A helical minibinder against a MafI family immunity protein

The binder covers a mostly helical surface on a MafI family immunity protein from Hymenobacter. Near the target's N-terminus, leucines and a tryptophan lie among basic side chains, while a later helix adds a serine, a glutamine, a valine and acidic glutamates. All structures and outcomes here are computed, and none has been measured in an experiment.

Target sequence: MRHRLKEWLGPDKSGVLVKQLLVEAERLGLPSRDTTIAQEYLDYAEWGLAFEHIVTQIFEYAISLTASFYEQVEVCAESMKMPPEAYSILLLLVKK

Starting binder, 90 residues: MSRRERRRLRRRVIRNAFDAAILADRAEEPLRRLERRGDPRYPRARRVYDEADRRQRAVASRLGSGDYEELDRELDRIFDLFEILFDLLE

Predicted starting complex, target first:
């Protein structure tokens, strides 16, 4: 990352990261009902609730994940300082 | 490339793709401000923004592809575009 660009990044922008995670979850097959619910949480700046909804519904639908997506979940959770317990159940869905 | 090296590259690519998305978000208000004040830099800033945003969204959609070396190079180019953009935005 270039030094000048770090100045523009500024403080943590968890809403942007969760929004991007939602787009990727939709591509993996998260149903529109749940992407709508997560987006509503994002519209009200409830980043944590949006993230939790995405994670719990991915698990409920047993959506197959790549290692890349799981790492995206980890990066997003780190930005919100969430413990691994919030998402580690998703490891069961990661293809090897 | 070893498994450890590949995992490190993947994480770098993911982190950088997120940073690119953040930069796109950060540019929106300054870009609107240039438009509102009729700044002569606006047409060029808009074109640079549109290309950077288009490319960063494409990278995000390809994070599952496994083409991490290609994506890493693409992100370098995307960051070049954002440097140009932010110079235009002051």
């Amino acid at each position: 990352m270039r030094h000048r660009l770090k100045e523009w990044l500024g403080p943590d922008k968890s809403g942007v990261l969760v929004k991007q995670l939602l787009v990727e979850a939709e591509r993996l097959g998260l149903p529109s009902r749940d992407t709508t619910i997560a987006q509503e949480y994002l519209d009200y700046a409830e980043w944590g609730l949006a993230f939790e909804h995405i994670v719990t519904q991915i698990f409920e639908y047993a959506i197959s994940l790549t290692a890349s997506f799981y790492e995206q979940v980890e990066v997003c959770a780190e930005s919100m300082k969430m413990p691994p317990e919030a998402y580690s159940i998703l490891l069961l869905l990661v293809k090897k | 490339m070893s498994r450890r090296e590949r995992r490190r590259l993947r994480r770098r690519v993911i982190r950088n793709a997120f940073d690119a998305a953040i930069l796109a978000d950060r540019a929106e208000e300054p870009l609107r401000r240039l438009e509102r004040r009729g700044d002569p830099r606006y047409p060029r800033a808009r074109r640079v923004y549109d290309e950077a945003d288009r490319r960063q969204r494409a990278v995000a959609s390809r994070l599952g592809s496994g083409d991490y070396e290609e994506l890493d190079r693409e992100l370098d180019r995307i960051f070049d575009l954002f440097e140009i953009l932010f110079d235009l935005l002051e």

Helix 1 of the binder runs across both parts of this surface, helix 2 touches it near target S68 and Q72, and helix 3 lies against target R2, R4, L5 and W8. Each round edits the template, meaning the best design so far, and is compared with it. Edited positions always belong to the binder.

Round 1 changes F to Y at position 82, in helix 3. Predicted affinity holds about level. The phenylalanine only grazes target L5, whereas the tyrosine packs against it, and binder A21 picks up target Q20. The added contacts bring no clear benefit, so F82 stays.

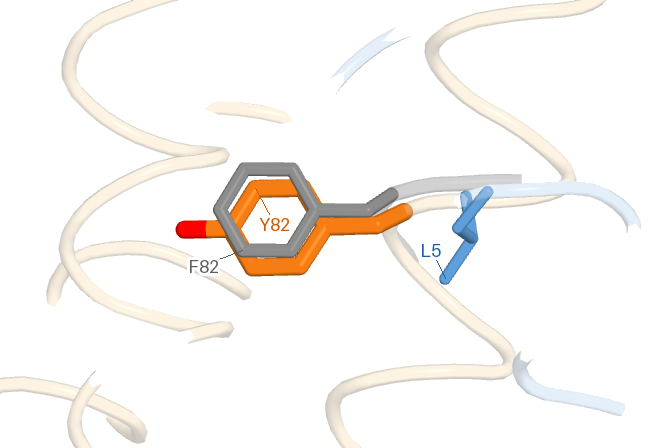
F to Y at position 82 beside target L5, with the old side chain gray, the new one orange and the target residue blue. Throughout, dashed lines are the polar contacts of just the one model drawn; the text goes by what most predictions agree on, which may be fewer bonds.

Round 2 tries A to H at position 21, in helix 1, and predicted affinity falls. The alanine sits at the fringe of target V16 and Q20, and the histidine cannot be placed reliably. There may be too little room for a ring, and the edit is dropped.

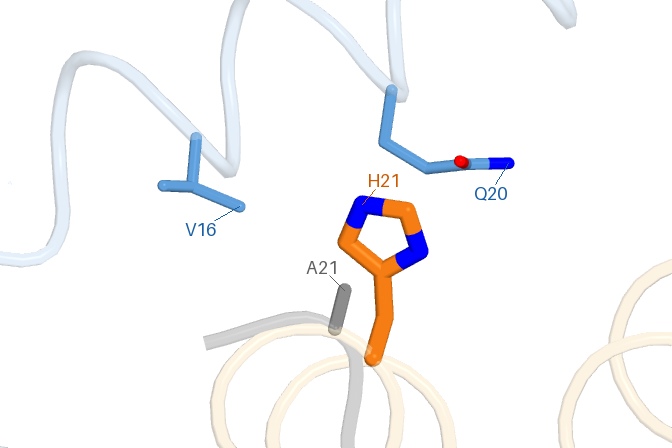
A to H at position 21, with target V16 and Q20.

Round 3 puts D to E at position 80, in helix 3, with little change in predicted affinity. The aspartate forms a salt bridge with target R2, while the longer glutamate finds no lasting partner. That bridge therefore seems dispensable, though the template keeps D80.

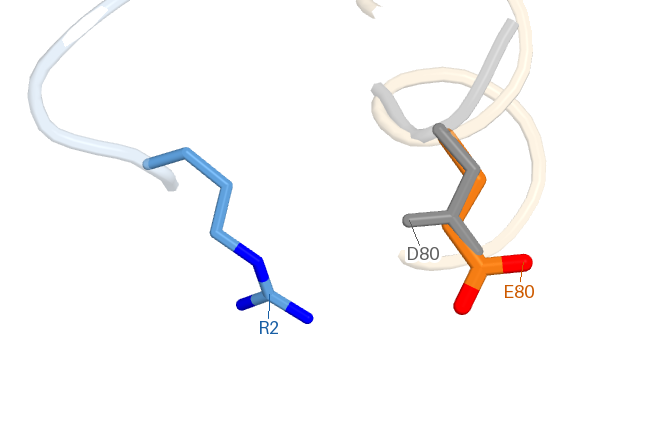
D to E at position 80, with target R2.

In round 4 the edit is R to M at position 15, in helix 1. Predicted affinity stays about the same. Methionine preserves the packing on target V75 but cannot pair with target E78. Binder R11 also loses its salt bridge to target E74, while binder D19 gains one to target K13. These shifts may offset each other, and R15 remains.

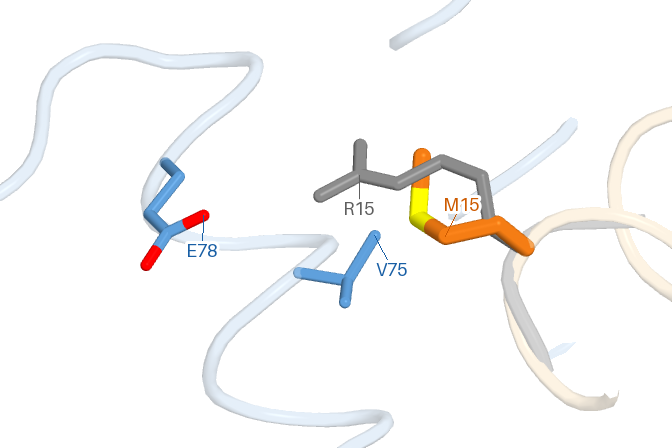
R to M at position 15, with target V75 and E78.

Round 5 combines F to I at position 79 with F to P at position 82. Predicted affinity falls steeply. In the template, F79 rests on target R2 and L5 and F82 brushes L5, but neither replacement has a dependable modelled position. Proline lacks the backbone NH that a helix uses for hydrogen bonding and may disrupt helix 3, although the two effects cannot be separated. Both edits are discarded.

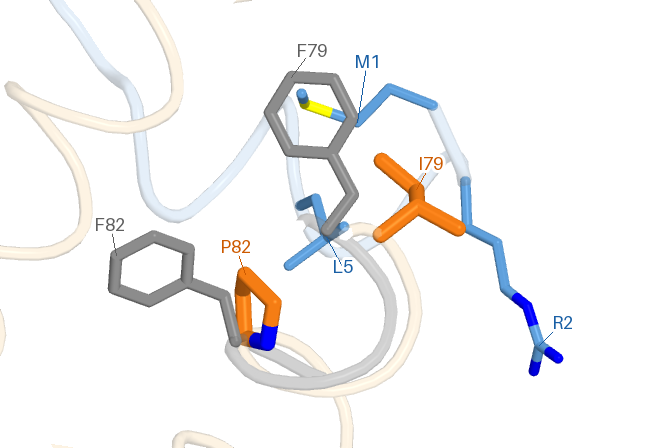
F to I at position 79 and F to P at position 82, with target M1, R2 and L5.

Round 6 changes L to F at position 23, in helix 1, and predicted affinity rises. Both side chains pack against target L5, W8 and L9. With the same partners, the larger aromatic ring plausibly fills this hydrophobic patch more fully. F23 enters the template.

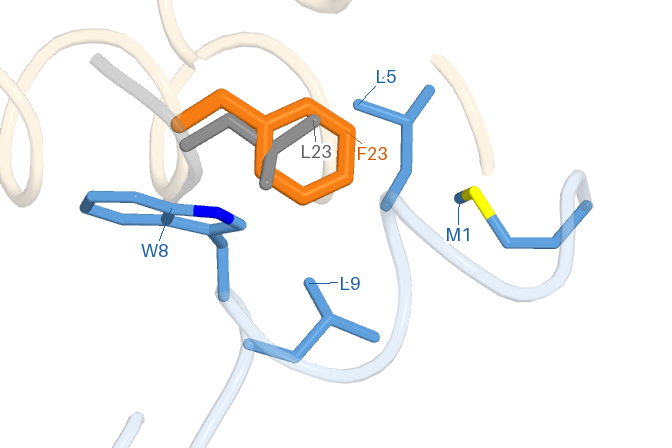
L to F at position 23, with target M1, L5, W8 and L9.

Round 7 pairs D to E at position 80 with F to K at position 82. The result is a large fall in predicted affinity. The old residues offer a salt bridge to target R2 and a light touch on target L5, and the placement of both new ones is uncertain. Since E80 alone is tolerated in round 3, suspicion rests on putting a charged lysine beside the leucine, though K82 is not tested alone. The template is unchanged.

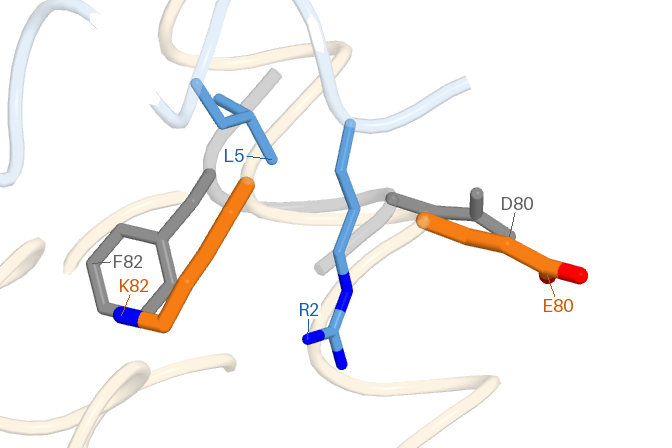
D to E at position 80 and F to K at position 82, with target R2 and L5.

Round 8 makes two edits, S to W at position 61 in helix 2 and D to N at position 87 in helix 3. Predicted affinity falls. The serine hardly reaches target E24 and R27, while the tryptophan lies against R27. At position 87, a salt bridge to target R4 becomes a hydrogen bond. Losing the charge pair may outweigh the new packing, but either edit could be responsible, and neither is kept.

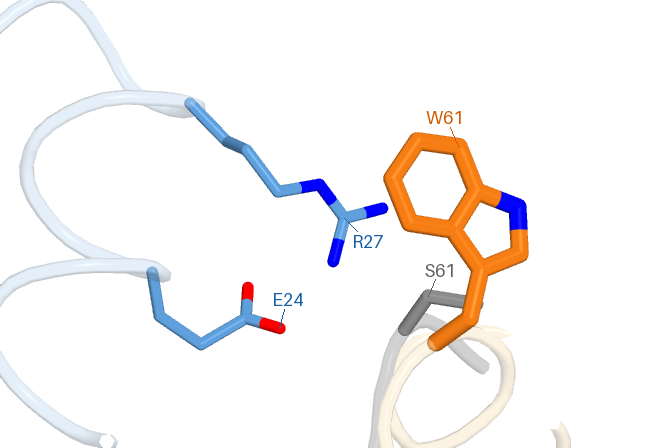
S to W at position 61, with target E24 and R27.

Round 9 brings F to L at position 18 and I to V at position 22, both in helix 1. Predicted affinity rises sharply. L18 retains the contacts with target L17, Q20, Q72 and V75, and V22 those with target L9, K13 and V16. Nearby, binder D19 gains a salt bridge to target K13, binder I14 trades target V75 for S68, and binder R11 loses its bridges to target E74 and E78. Smaller side chains may let the helix seat more comfortably, but the credit belongs to the pair. Both join the template.

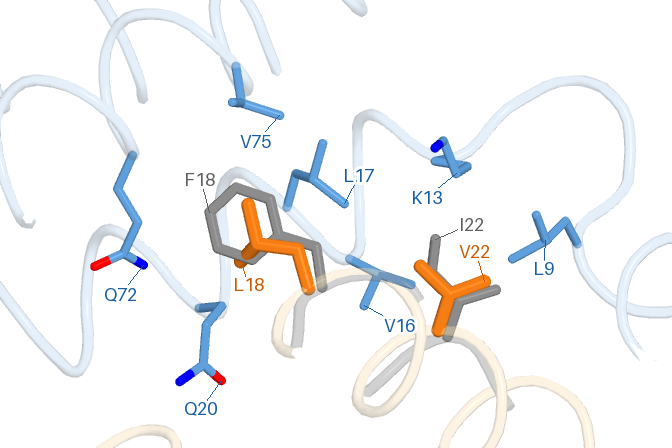
F to L at position 18 and I to V at position 22, with target L9, K13, V16, L17, Q20, Q72 and V75.

Round 10 tests L to I at position 89, near the end of helix 3, and predicted affinity is essentially unmoved. The leucine has no consistent target contact, while the isoleucine reaches target W8. This peripheral contact appears to add little, and L89 stays.

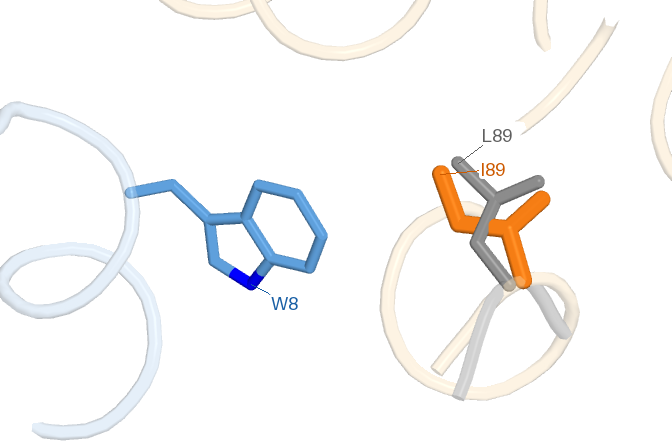
L to I at position 89, with target W8.

Round 11 changes I to S at position 14, in helix 1. Predicted affinity falls a long way. The isoleucine packs against target S68, E71 and Q72, and the serine has no well-defined placement. Those partners are polar, but their carbon atoms offer a packing surface that a small hydroxyl side chain probably cannot cover. The edit is set aside.

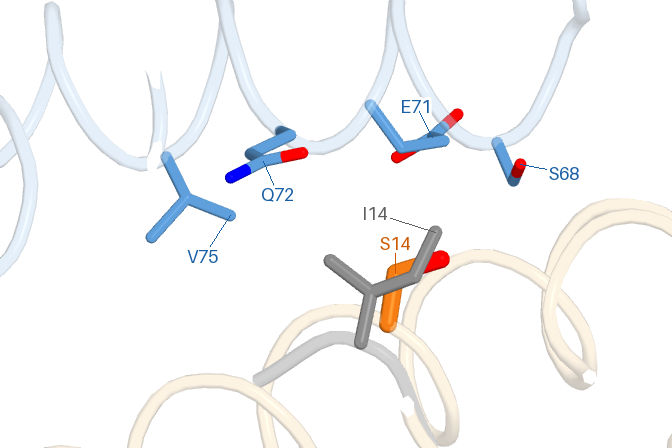
I to S at position 14, with target S68, E71, Q72 and V75.

With D to W at position 80 in round 12, predicted affinity falls. The tryptophan makes no stable target contact, and both the salt bridge to target R2 and a backbone hydrogen bond from binder D76 to R2 disappear. Round 3 loses the bridge at no evident cost, so the added bulk or the lost hydrogen bond is the likelier cause. D80 is retained.

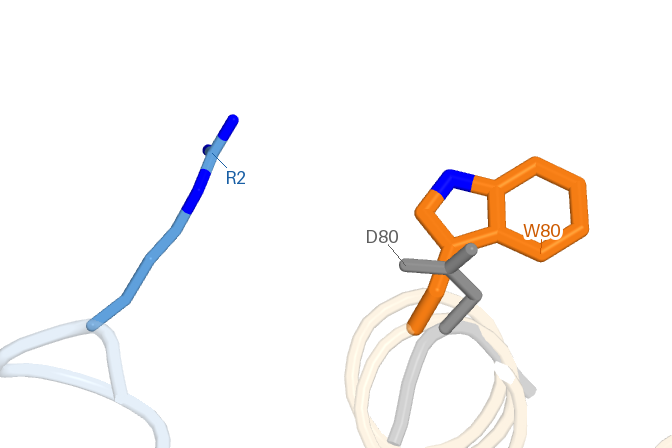
D to W at position 80, with target R2.

Round 13 tries D to T at position 19, in helix 1. Predicted affinity falls heavily. The aspartate touches target M1 and L9 and pairs with target K13, whereas threonine keeps only M1. Binder A21 gains target Q20, but binder R11, L18 and L63 lose their links to target E71, Q20 and S68, respectively. Such scattered changes suggest that D19 helps position the binder as a whole, and it stays in the template.

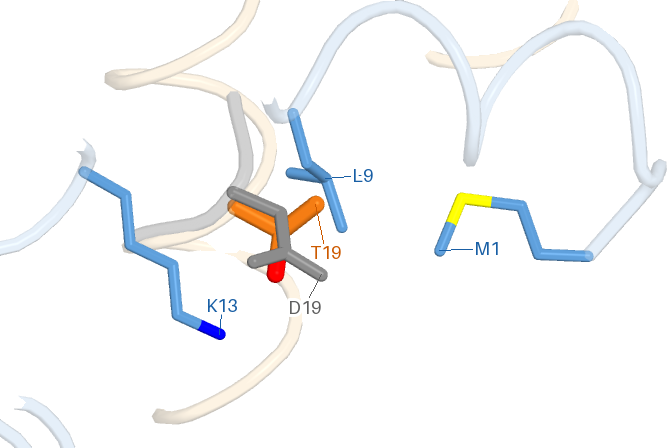
D to T at position 19, with target M1, L9 and K13.

Round 14 changes I to V at position 14, and predicted affinity rises. Valine meets the same target residues, S68, E71 and Q72, so the contacts do not explain the gain. A branched nonpolar side chain one carbon smaller may simply fit better. V14 is carried forward.

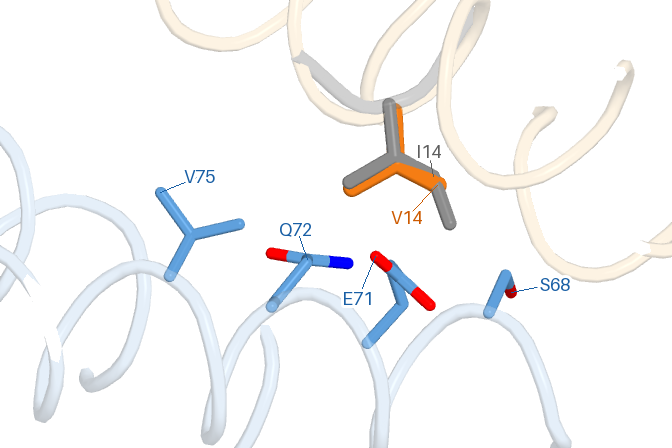
I to V at position 14, with target S68, E71, Q72 and V75.

Round 15 combines F to R at position 79 with D to G at position 80. A fall in predicted affinity follows. F79 covers target M1, R2 and L5, but arginine keeps only L5, and glycine gives up the bridge to R2. Binder D19 and F23 lose target M1, and binder D76 loses its hydrogen bond to target R2. Together the edits seem to loosen the packing around the target's N-terminus, and neither is adopted.

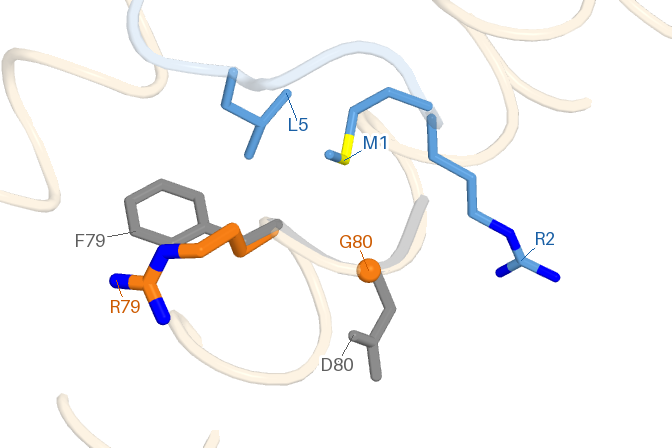
F to R at position 79 and D to G at position 80, with target M1, R2 and L5.

In round 16 the edit is V to E at position 14. Predicted affinity falls sharply. The valine's packing on target S68, E71 and Q72 gives way to a glutamate whose position is unresolved. Repulsion from target E71 and the loss of nonpolar surface are both plausible reasons. The template keeps V14.

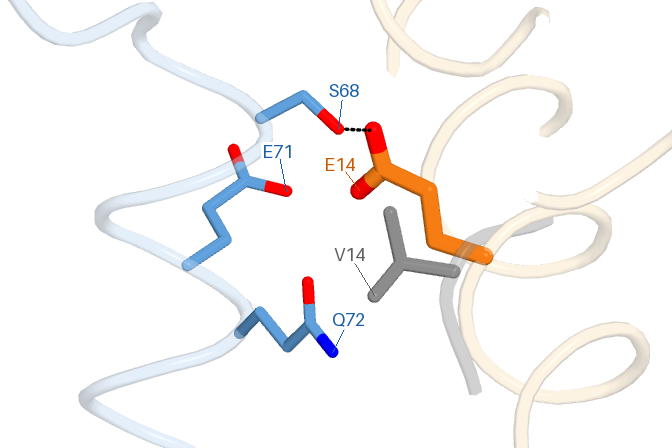
V to E at position 14, with target S68, E71 and Q72.

Round 17 pairs V to Y at position 14 with D to Y at position 25, both in helix 1. Predicted affinity falls far below the template's. Y14 hydrogen-bonds to target S68 and packs on S68 and E71 but loses Q72, while Y25 touches target V16 as the aspartate does. Binder R10, R11 and R26 gain salt bridges to target E71, E74 and D12, respectively, yet R10 comes off target A67 and S68, and binder L18 off target L17. A bulky ring at position 14 may displace the helix, though Y25 could contribute. Both edits are dropped.

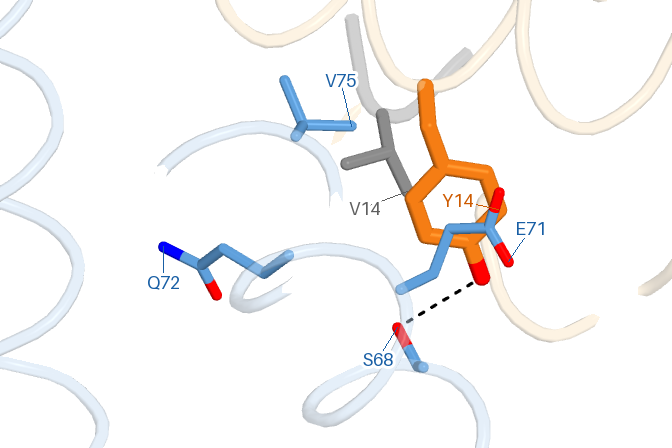
V to Y at position 14, with target S68, E71, Q72 and V75.

The best design overall is the template from round 14, which differs from the start by V14, L18, V22 and F23. Its predicted affinity is far above that of the starting binder, and its interface is modelled with confidence.

Final binder: MSRRERRRLRRRVVRNALDAAVFADRAEEPLRRLERRGDPRYPRARRVYDEADRRQRAVASRLGSGDYEELDRELDRIFDLFEILFDLLE

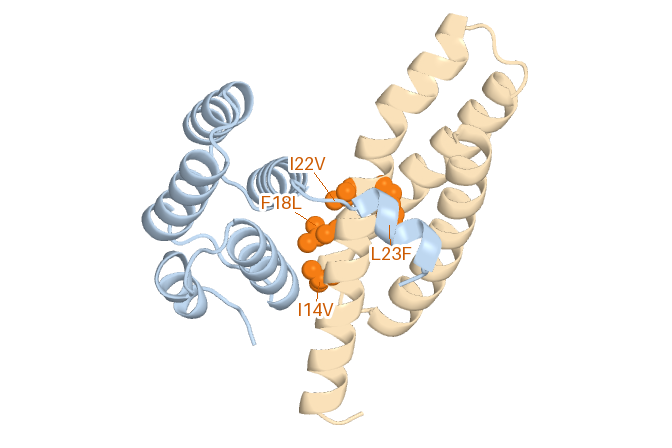
The final complex, with the target pale blue, the binder pale orange and the side chains that differ from the start as orange spheres.

Against this target, the predictions favor nonpolar side chains of well-matched size along binder helix 1. Position 14 does best with valine against target S68, E71 and Q72. Leucine at 18 and valine at 22 are favored as a pair, and phenylalanine at 23 suits target L5, W8 and L9. Among these, position 19 favors an aspartate that can pair with target K13. On helix 3, the predictions support keeping F79 over the target's N-terminus, an aromatic residue at 82 and D87 opposite target R4, though that evidence comes largely from paired edits. Position 80 accepts either acidic residue.

The predictions argue against serine or glutamate at 14, threonine at 19, histidine at 21 and tryptophan at 80, and less directly against tyrosine at 14 and proline or lysine at 82. Extra salt bridges and peripheral contacts do not reliably raise predicted affinity here. The gains come from resizing nonpolar side chains that already sit in the interface.